Substitutions in a nanobody against a RelE/ParE family toxin

A phenylalanine on a strand of the target, flanked by helices bearing both greasy and charged side chains, marked the site studied here. The target was a Bacteroidota RelE/ParE family toxin from a type II toxin-antitoxin system, possibly a single domain of it. All structures and outcomes described here were model predictions, not experimental results.

Target sequence: MKVSFERIFEKDAKKLPTEIQQKLKNLISTVQWADSLSKINASKMEAAKNAYRIRIGHYRVGFYLIKDEIIFSRVLNRKEMYRYFPKK

Starting nanobody: QVQLQESGGGLVQAGGSLRLSCAASGNLDDFIAAGWYRQAPGKEREFVASILWNGNTDYADSVKGRFTISRDNAKNTVYLQMNSLKPEDTAVYYCAVSLGFHLRKVSEADYWGQGTQVTVSS

Structure prediction before any mutation:
Amino acid sequence: MKVSFERIFEKDAKKLPTEIQQKLKNLISTVQWADSLSKINASKMEAAKNAYRIRIGHYRVGFYLIKDEIIFSRVLNRKEMYRYFPKK
Amino acid sequence: QVQLQESGGGLVQAGGSLRLSCAASGNLDDFIAAGWYRQAPGKEREFVASILWNGNTDYADSVKGRFTISRDNAKNTVYLQMNSLKPEDTAVYYCAVSLGFHLRKVSEADYWGQGTQVTVSS
């Protein structure tokens, strides 16, 4: 699947501890080459169509799946992810 | 903390090819993006190509189809294969790395190499 990154995702990622940044890089690579979302631990979010999240420790990675493209939108702690993702 | 050293520059005739190398002293896996910029005399430094850790590439329109960026994590090195060279490709070429996902702007690079001269004669 194609992957892309929103500018806000870049800002979120830069704030992460180095260990979490490395886990995030590995996760993104895994998602990119996955045959389907069913092979990864992504949870569909009820608040919006095509919005998903994946857990990395205390952090959550929020993304949209549109056609064959995954658009990484946010990476935030659990509390902030609930508040700010998906977009309203 | 990374030091970047470019090599492979030189003088080549139009239509020729060169391969630039950028050896990193630190671990390239510490960065999201790596790329190449160039600066011709009297001009602003401009984006040439970038590659993310996951293989996503981006190219300036002026080099698309002629230049290929690649990386070799085992050798901690980024490459720029330059084919079908033109006199307007004459510049100092700089390697750069970033913690960000985008490298289209000079301000988005976090660390720079010293540069290597490429001169394309007609």

Residues were numbered sequentially along each chain, without an antibody scheme. Every substitution was in the binder. Each design was built on and compared with the template, the best design so far, which stayed in place unless beaten.

Design 1. The predicted effect of aspartate 29 to isoleucine and glycine 100 to aspartate was a decrease in binding. In CDR1, Asp29 had hydrogen-bonded through its backbone to the target's Lys25, while Gly100 in CDR3 grazed the target's Glu10 and Lys14. The variant had no reliable pose. A carboxylate near Glu10 may have been repelled, though either substitution could have been responsible.

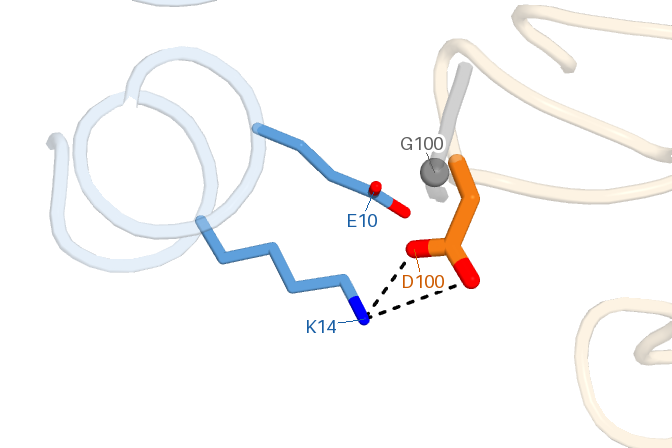
Glycine 100 to aspartate near Glu10 and Lys14, with the old side chain gray, the new one orange and target residues blue. Throughout, dashed lines are the polar contacts of just the one model drawn; the text counts only contacts that most of the models share.

Design 2. According to the model, leucine 52 to valine with histidine 102 to phenylalanine likely diminished binding. Leu52 in CDR2 had rested on the target's Phe5, and His102 in CDR3 had lain against its Arg7 and hydrogen-bonded to its Glu10. The new complex could not be placed with confidence. Valine, being shorter, may have failed to reach Phe5.

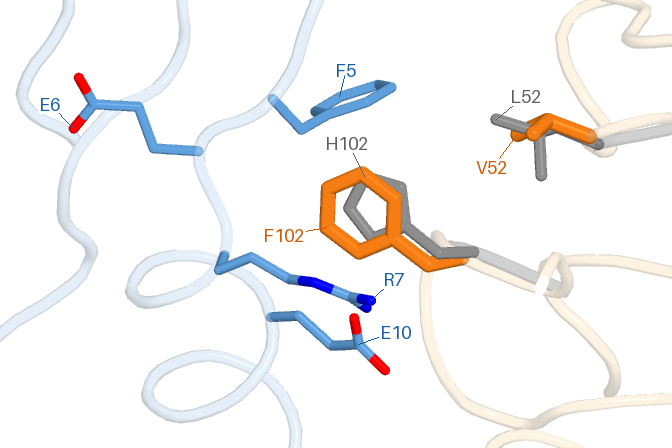
Histidine 102 to phenylalanine and leucine 52 to valine, with target Phe5, Glu6, Arg7 and Glu10.

Design 3. The variant with asparagine 54 to arginine and phenylalanine 101 to histidine seemed, in the model, to bind less strongly than the template. Asn54 in CDR2 had hydrogen-bonded to the target's Gln32, and Phe101 in CDR3 had nestled among its Phe5, Phe9, Glu10 and Ala13. No dependable pose emerged. A polar imidazole plausibly suited that largely hydrophobic patch less well.

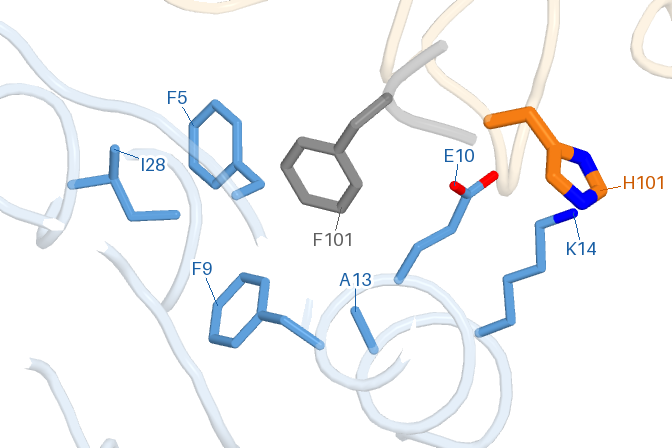
Phenylalanine 101 to histidine, overlaid on the template's pose, with target Phe5, Phe9, Glu10 and Ala13.

Design 4. By the model's reckoning, leucine 52 to isoleucine with asparagine 54 to lysine made a weaker binder. The template's contacts with target Phe5 and Gln32 gave way to an uncertain pose. Isoleucine branches closer to the backbone than leucine, and lysine cannot both donate and accept hydrogen bonds as an amide does, so either could have spoiled the fit.

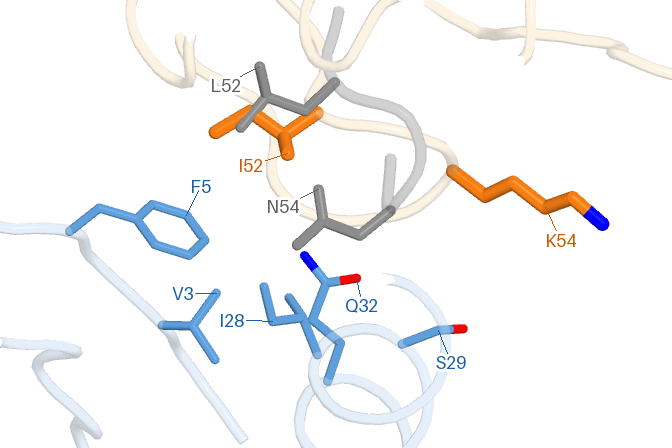
Asparagine 54 to lysine and leucine 52 to isoleucine, with target Val3, Phe5 and Gln32.

Design 5. With phenylalanine 31 to tryptophan and histidine 102 to phenylalanine, predicted binding improved. Phe102 lay across the target's Phe5, Glu6, Arg7 and Glu10, a broader footprint than histidine's, and hydrogen-bonded to Glu10 through its backbone. Trp31 in CDR1 only brushed the target's Lys25, to which Phe31 had made a backbone hydrogen bond. The wider packing probably helped, but Phe102 had also been in design 2, so its partner mattered: Val52 hurt, Trp31 helped, or both. This design became the template.

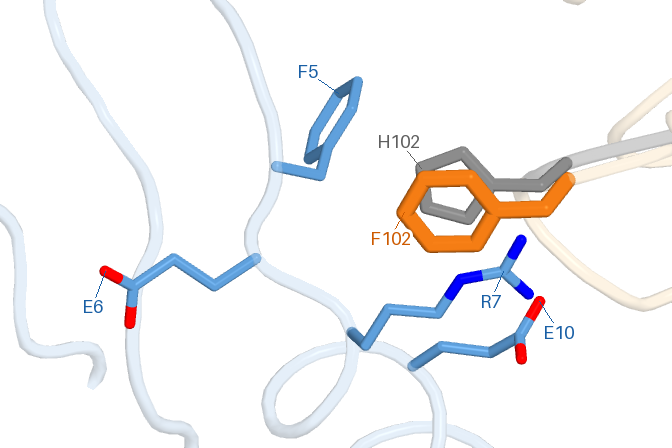
Histidine 102 to phenylalanine, with target Phe5, Glu6, Arg7 and Glu10.

Design 6. For aspartate 29 to phenylalanine and asparagine 54 to glutamine, the computed change in binding was a large decrease. Asp29 had bonded to the target's Lys25, and Asn54 now held its Gln32 by packing and by both backbone and side-chain hydrogen bonds. The variant's position was unresolved. Glutamine's extra methylene may have pushed the amide out of register.

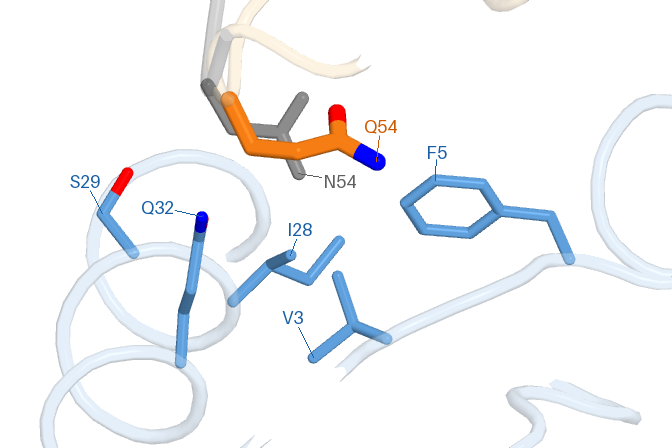
Asparagine 54 to glutamine, overlaid on the template's pose, with target Ile28, Ser29 and Gln32.

Design 7. The model indicated that phenylalanine 101 to tyrosine with phenylalanine 102 to lysine likely diminished binding greatly. Both rings had packed against the target's Phe5 and Glu10, and no trustworthy pose remained. Tyrosine may have forced a hydroxyl into a greasy patch, while lysine gave up a flat face and brought positive charge near the target's Arg7.

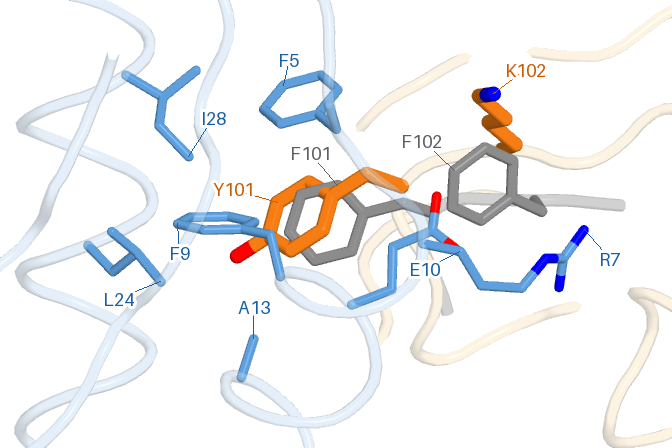
Phenylalanine 101 to tyrosine and phenylalanine 102 to lysine, with target Phe5, Arg7, Phe9 and Glu10.

Design 8. With leucine 52 to phenylalanine and phenylalanine 101 to valine, the nanobody was expected to bind far less strongly. Both original side chains had touched the target's Phe5, and the model could not settle on a new pose. Added bulk at 52 apparently did not make up for lost bulk at 101.

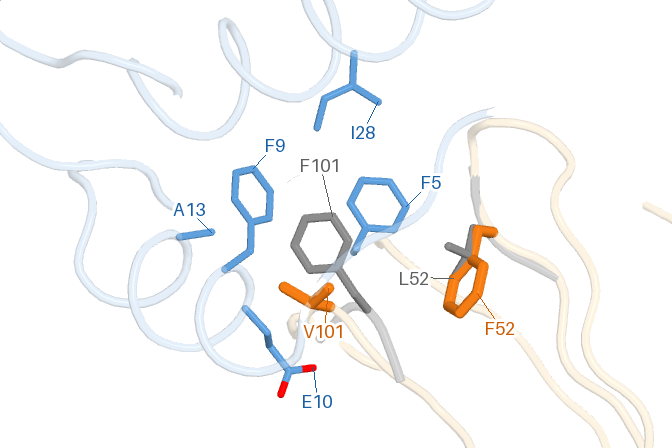
Phenylalanine 101 to valine and leucine 52 to phenylalanine, overlaid on the template's pose, with target Phe5, Phe9 and Ala13.

Design 9. Tryptophan 53 to glutamine with asparagine 56 to methionine, both in CDR2, gave a far weaker binder in the model's estimate. Trp53 had covered the target's Phe5, Lys25 and Ile28 and hydrogen-bonded to its Ser29, while Asn56 had bonded to the backbone of its Val3. The pose became unreliable, perhaps because glutamine lacks the indole's broad surface and methionine the amide's polarity.

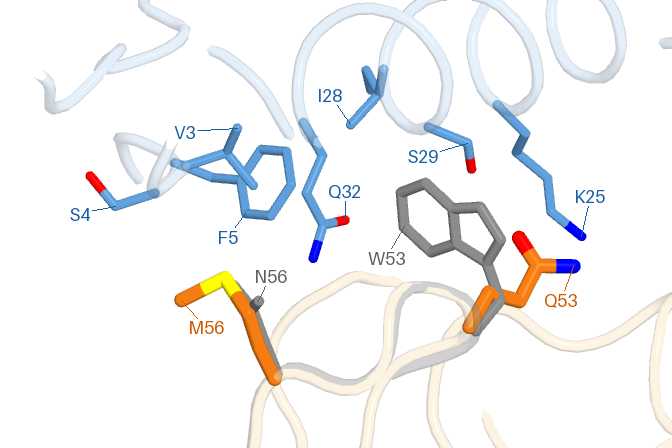
Tryptophan 53 to glutamine and asparagine 56 to methionine, overlaid on the template's pose, with target Val3, Phe5, Lys25, Ile28 and Ser29.

Design 10. The predicted verdict on leucine 99 to glutamine and glutamate 108 to glutamine, both in CDR3, was improved binding. Gln99 just skimmed the target's Lys14, as leucine had. Gln108 gave up glutamate's salt bridge with the target's Arg7 and kept only a faint contact. The contacts did not explain the gain, though the salt bridge was evidently dispensable. Both substitutions entered the template.

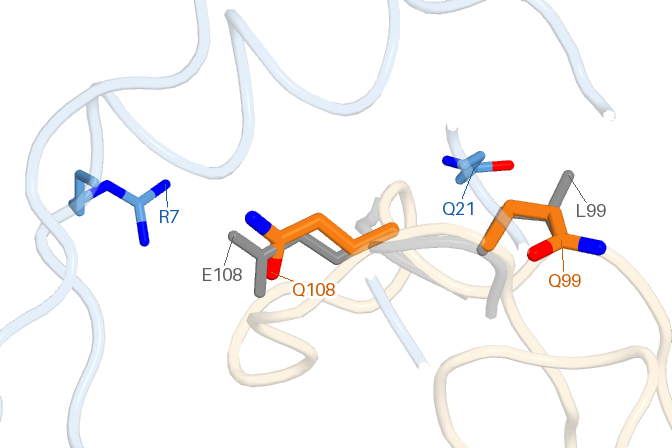
Glutamate 108 to glutamine and leucine 99 to glutamine, with target Arg7 and Gln21.

Design 11. The modelled effect of tryptophan 31 to phenylalanine and phenylalanine 102 to leucine was a steep decrease in binding. In this template, Trp31 had made a backbone hydrogen bond to the target's Lys25, and Phe102 had spanned its Phe5, Glu6, Arg7 and Glu10. The variant lacked a convincing pose. Hydrophobicity alone may not have sufficed at 102, although losing Trp31 could also have counted.

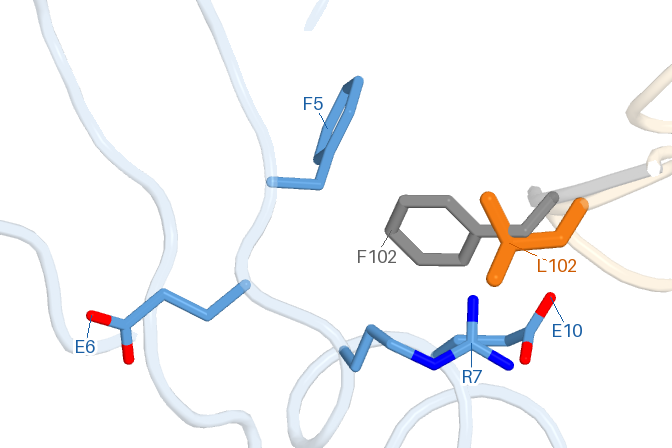
Phenylalanine 102 to leucine, overlaid on the template's pose, with target Phe5, Glu6, Arg7 and Glu10.

Design 12. From what the model said, tryptophan 53 to isoleucine with asparagine 54 to methionine likely weakened binding severely. Besides packing, the original pair had hydrogen-bonded to the target's Ser29, Gln32 and Lys25 backbone. No firm pose was found. The two nonpolar side chains probably could not replace that network.

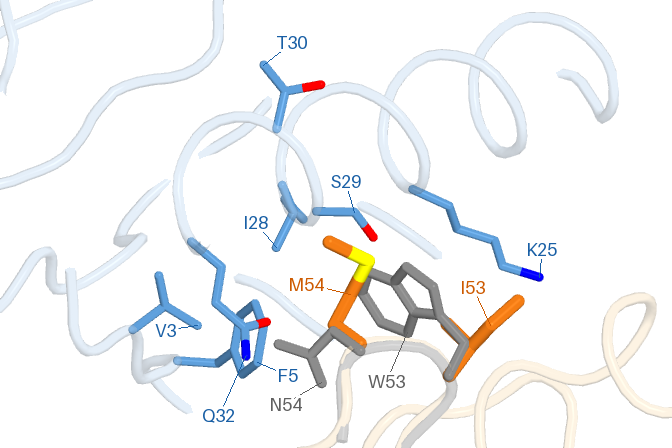
Asparagine 54 to methionine and tryptophan 53 to isoleucine, overlaid on the template's pose, with target Lys25, Ile28, Ser29 and Gln32.

Design 13. The variant with aspartate 30 to glutamate and isoleucine 32 to leucine, both in CDR1, appeared in the prediction to bind much less strongly. Glu30 lost aspartate's slight touch on the target's Lys25, Leu32 leaned on that lysine as isoleucine had, and the binder's Asp29 gained a salt bridge to it. These small shifts did not account for so large a drop.

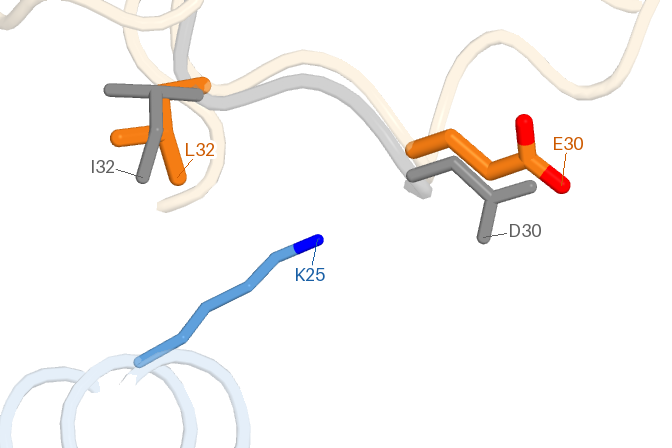
Isoleucine 32 to leucine and aspartate 30 to glutamate, with target Lys25.

Design 14. As the model judged it, phenylalanine 101 to tyrosine with phenylalanine 102 to glycine made a much weaker binder. The rings' packing around the target's Phe5 and Glu10 was replaced by a doubtful pose. Glycine removed a whole side chain and may have loosened CDR3, so tyrosine's own effect remained unknown.

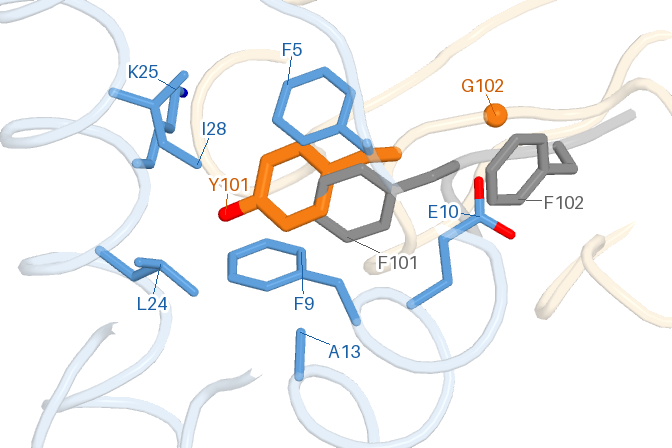
Phenylalanine 101 to tyrosine and phenylalanine 102 to glycine, with target Phe5, Phe9, Glu10 and Ala13.

Design 15. With glutamine 99 to arginine and phenylalanine 102 to histidine, predicted binding worsened sharply. Arg99, like glutamine, hardly met the target's Lys14. His102 packed against the target's Phe5 and Arg7 and hydrogen-bonded to Glu10 and the Phe5 backbone, but no longer packed against Glu6 or Glu10. Those polar bonds may have been worth less than the lost surface, or arginine may have been repelled by Lys14.

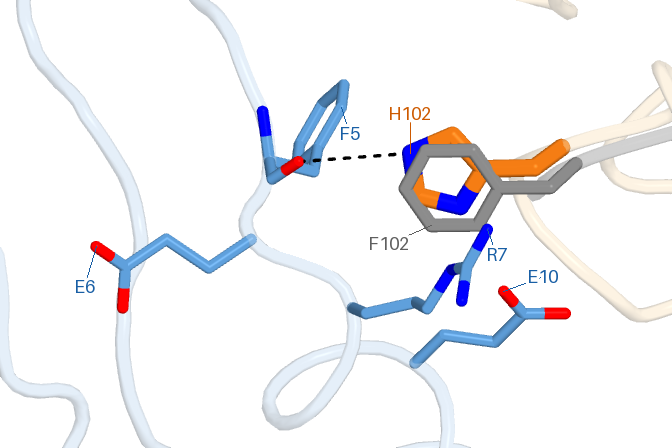
Phenylalanine 102 to histidine, with target Phe5, Glu6, Arg7 and Glu10.

Design 16. For aspartate 29 to glutamine and glutamine 108 to serine, the predicted change in binding was an increase. Gln29 kept the backbone hydrogen bond to the target's Lys25, while Ser108 lost the faint touch on its Arg7 and had no lasting contact. No new interaction at either position explained the gain. This design became the template.

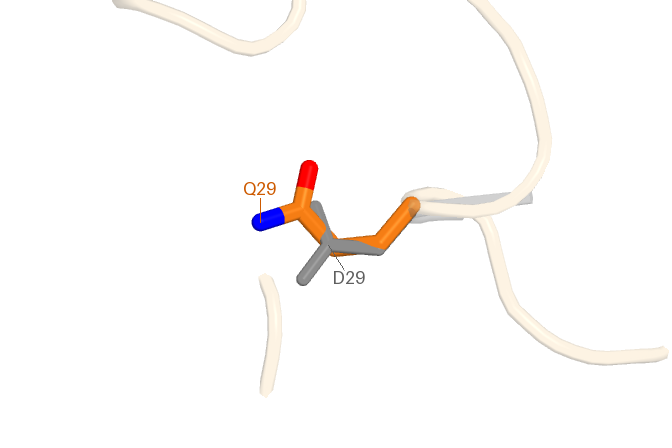
Aspartate 29 to glutamine, with no target residue close enough to be drawn.

Design 17. The model suggested that phenylalanine 101 to isoleucine with phenylalanine 102 to tryptophan likely reduced binding greatly. The original rings had covered the target from Phe5 to Ala13, and the variant could not be positioned reliably. Isoleucine may have underfilled the patch beside the target's Phe9, or tryptophan may have been too bulky.

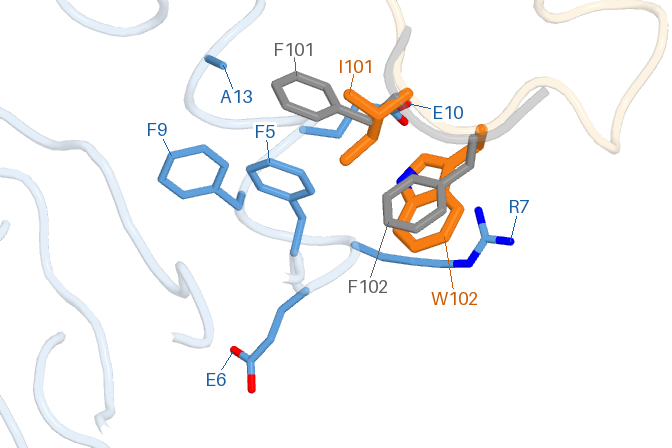
Phenylalanine 101 to isoleucine and phenylalanine 102 to tryptophan, overlaid on the template's pose, with target Phe5, Arg7, Phe9 and Glu10.

Design 18. With phenylalanine 101 to leucine and phenylalanine 102 to serine, the nanobody was predicted to bind far less strongly. Both rings were removed from the target's Phe5 and Glu10, and no credible pose resulted. The smaller side chains presumably covered too little of that surface.

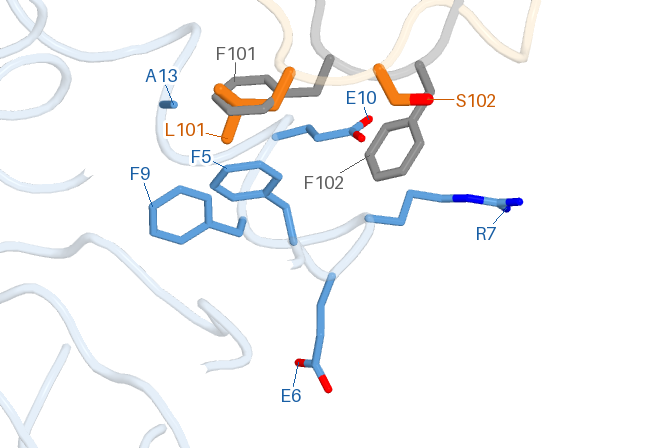
Phenylalanine 101 to leucine and phenylalanine 102 to serine, with target Phe5, Arg7, Phe9 and Glu10.

Design 16 was the best overall, with a confidently modelled interface and far better predicted binding than the start. It carried Gln29, Trp31, Gln99, Phe102 and Ser108.

Final nanobody: QVQLQESGGGLVQAGGSLRLSCAASGNLQDWIAAGWYRQAPGKEREFVASILWNGNTDYADSVKGRFTISRDNAKNTVYLQMNSLKPEDTAVYYCAVSQGFFLRKVSSADYWGQGTQVTVSS

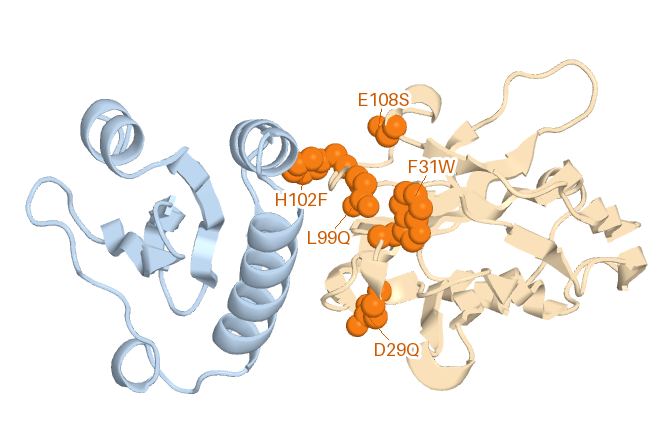
The final complex, with the target pale blue, the binder pale orange and the side chains that differ from the start as orange spheres.

The predictions favored a binder that surrounded the target's Phe5 with Leu52, Trp53, Phe101 and Phe102. Plain phenyl rings suited 101, against the target's Phe9 and Ala13, and 102, along its Arg7 and Glu10. The indole at 53 combined packing on the target's Lys25 and Ile28 with a hydrogen bond to its Ser29. Short amides at 54 and 56 met the target's Gln32 and Val3 backbone, while Ile32 and the backbone of 29 held its Lys25. At the margins, neutral polar residues at 29, 99 and 108 accompanied predicted gains, and no salt bridge to Arg7 was needed.

Because substitutions came in pairs, individual blame remained uncertain. Even so, the predictions argued against changing binder positions 52, 53, 54, 56 or 101, against giving up Phe102, and against assuming that conservative swaps at 30 and 32 were harmless.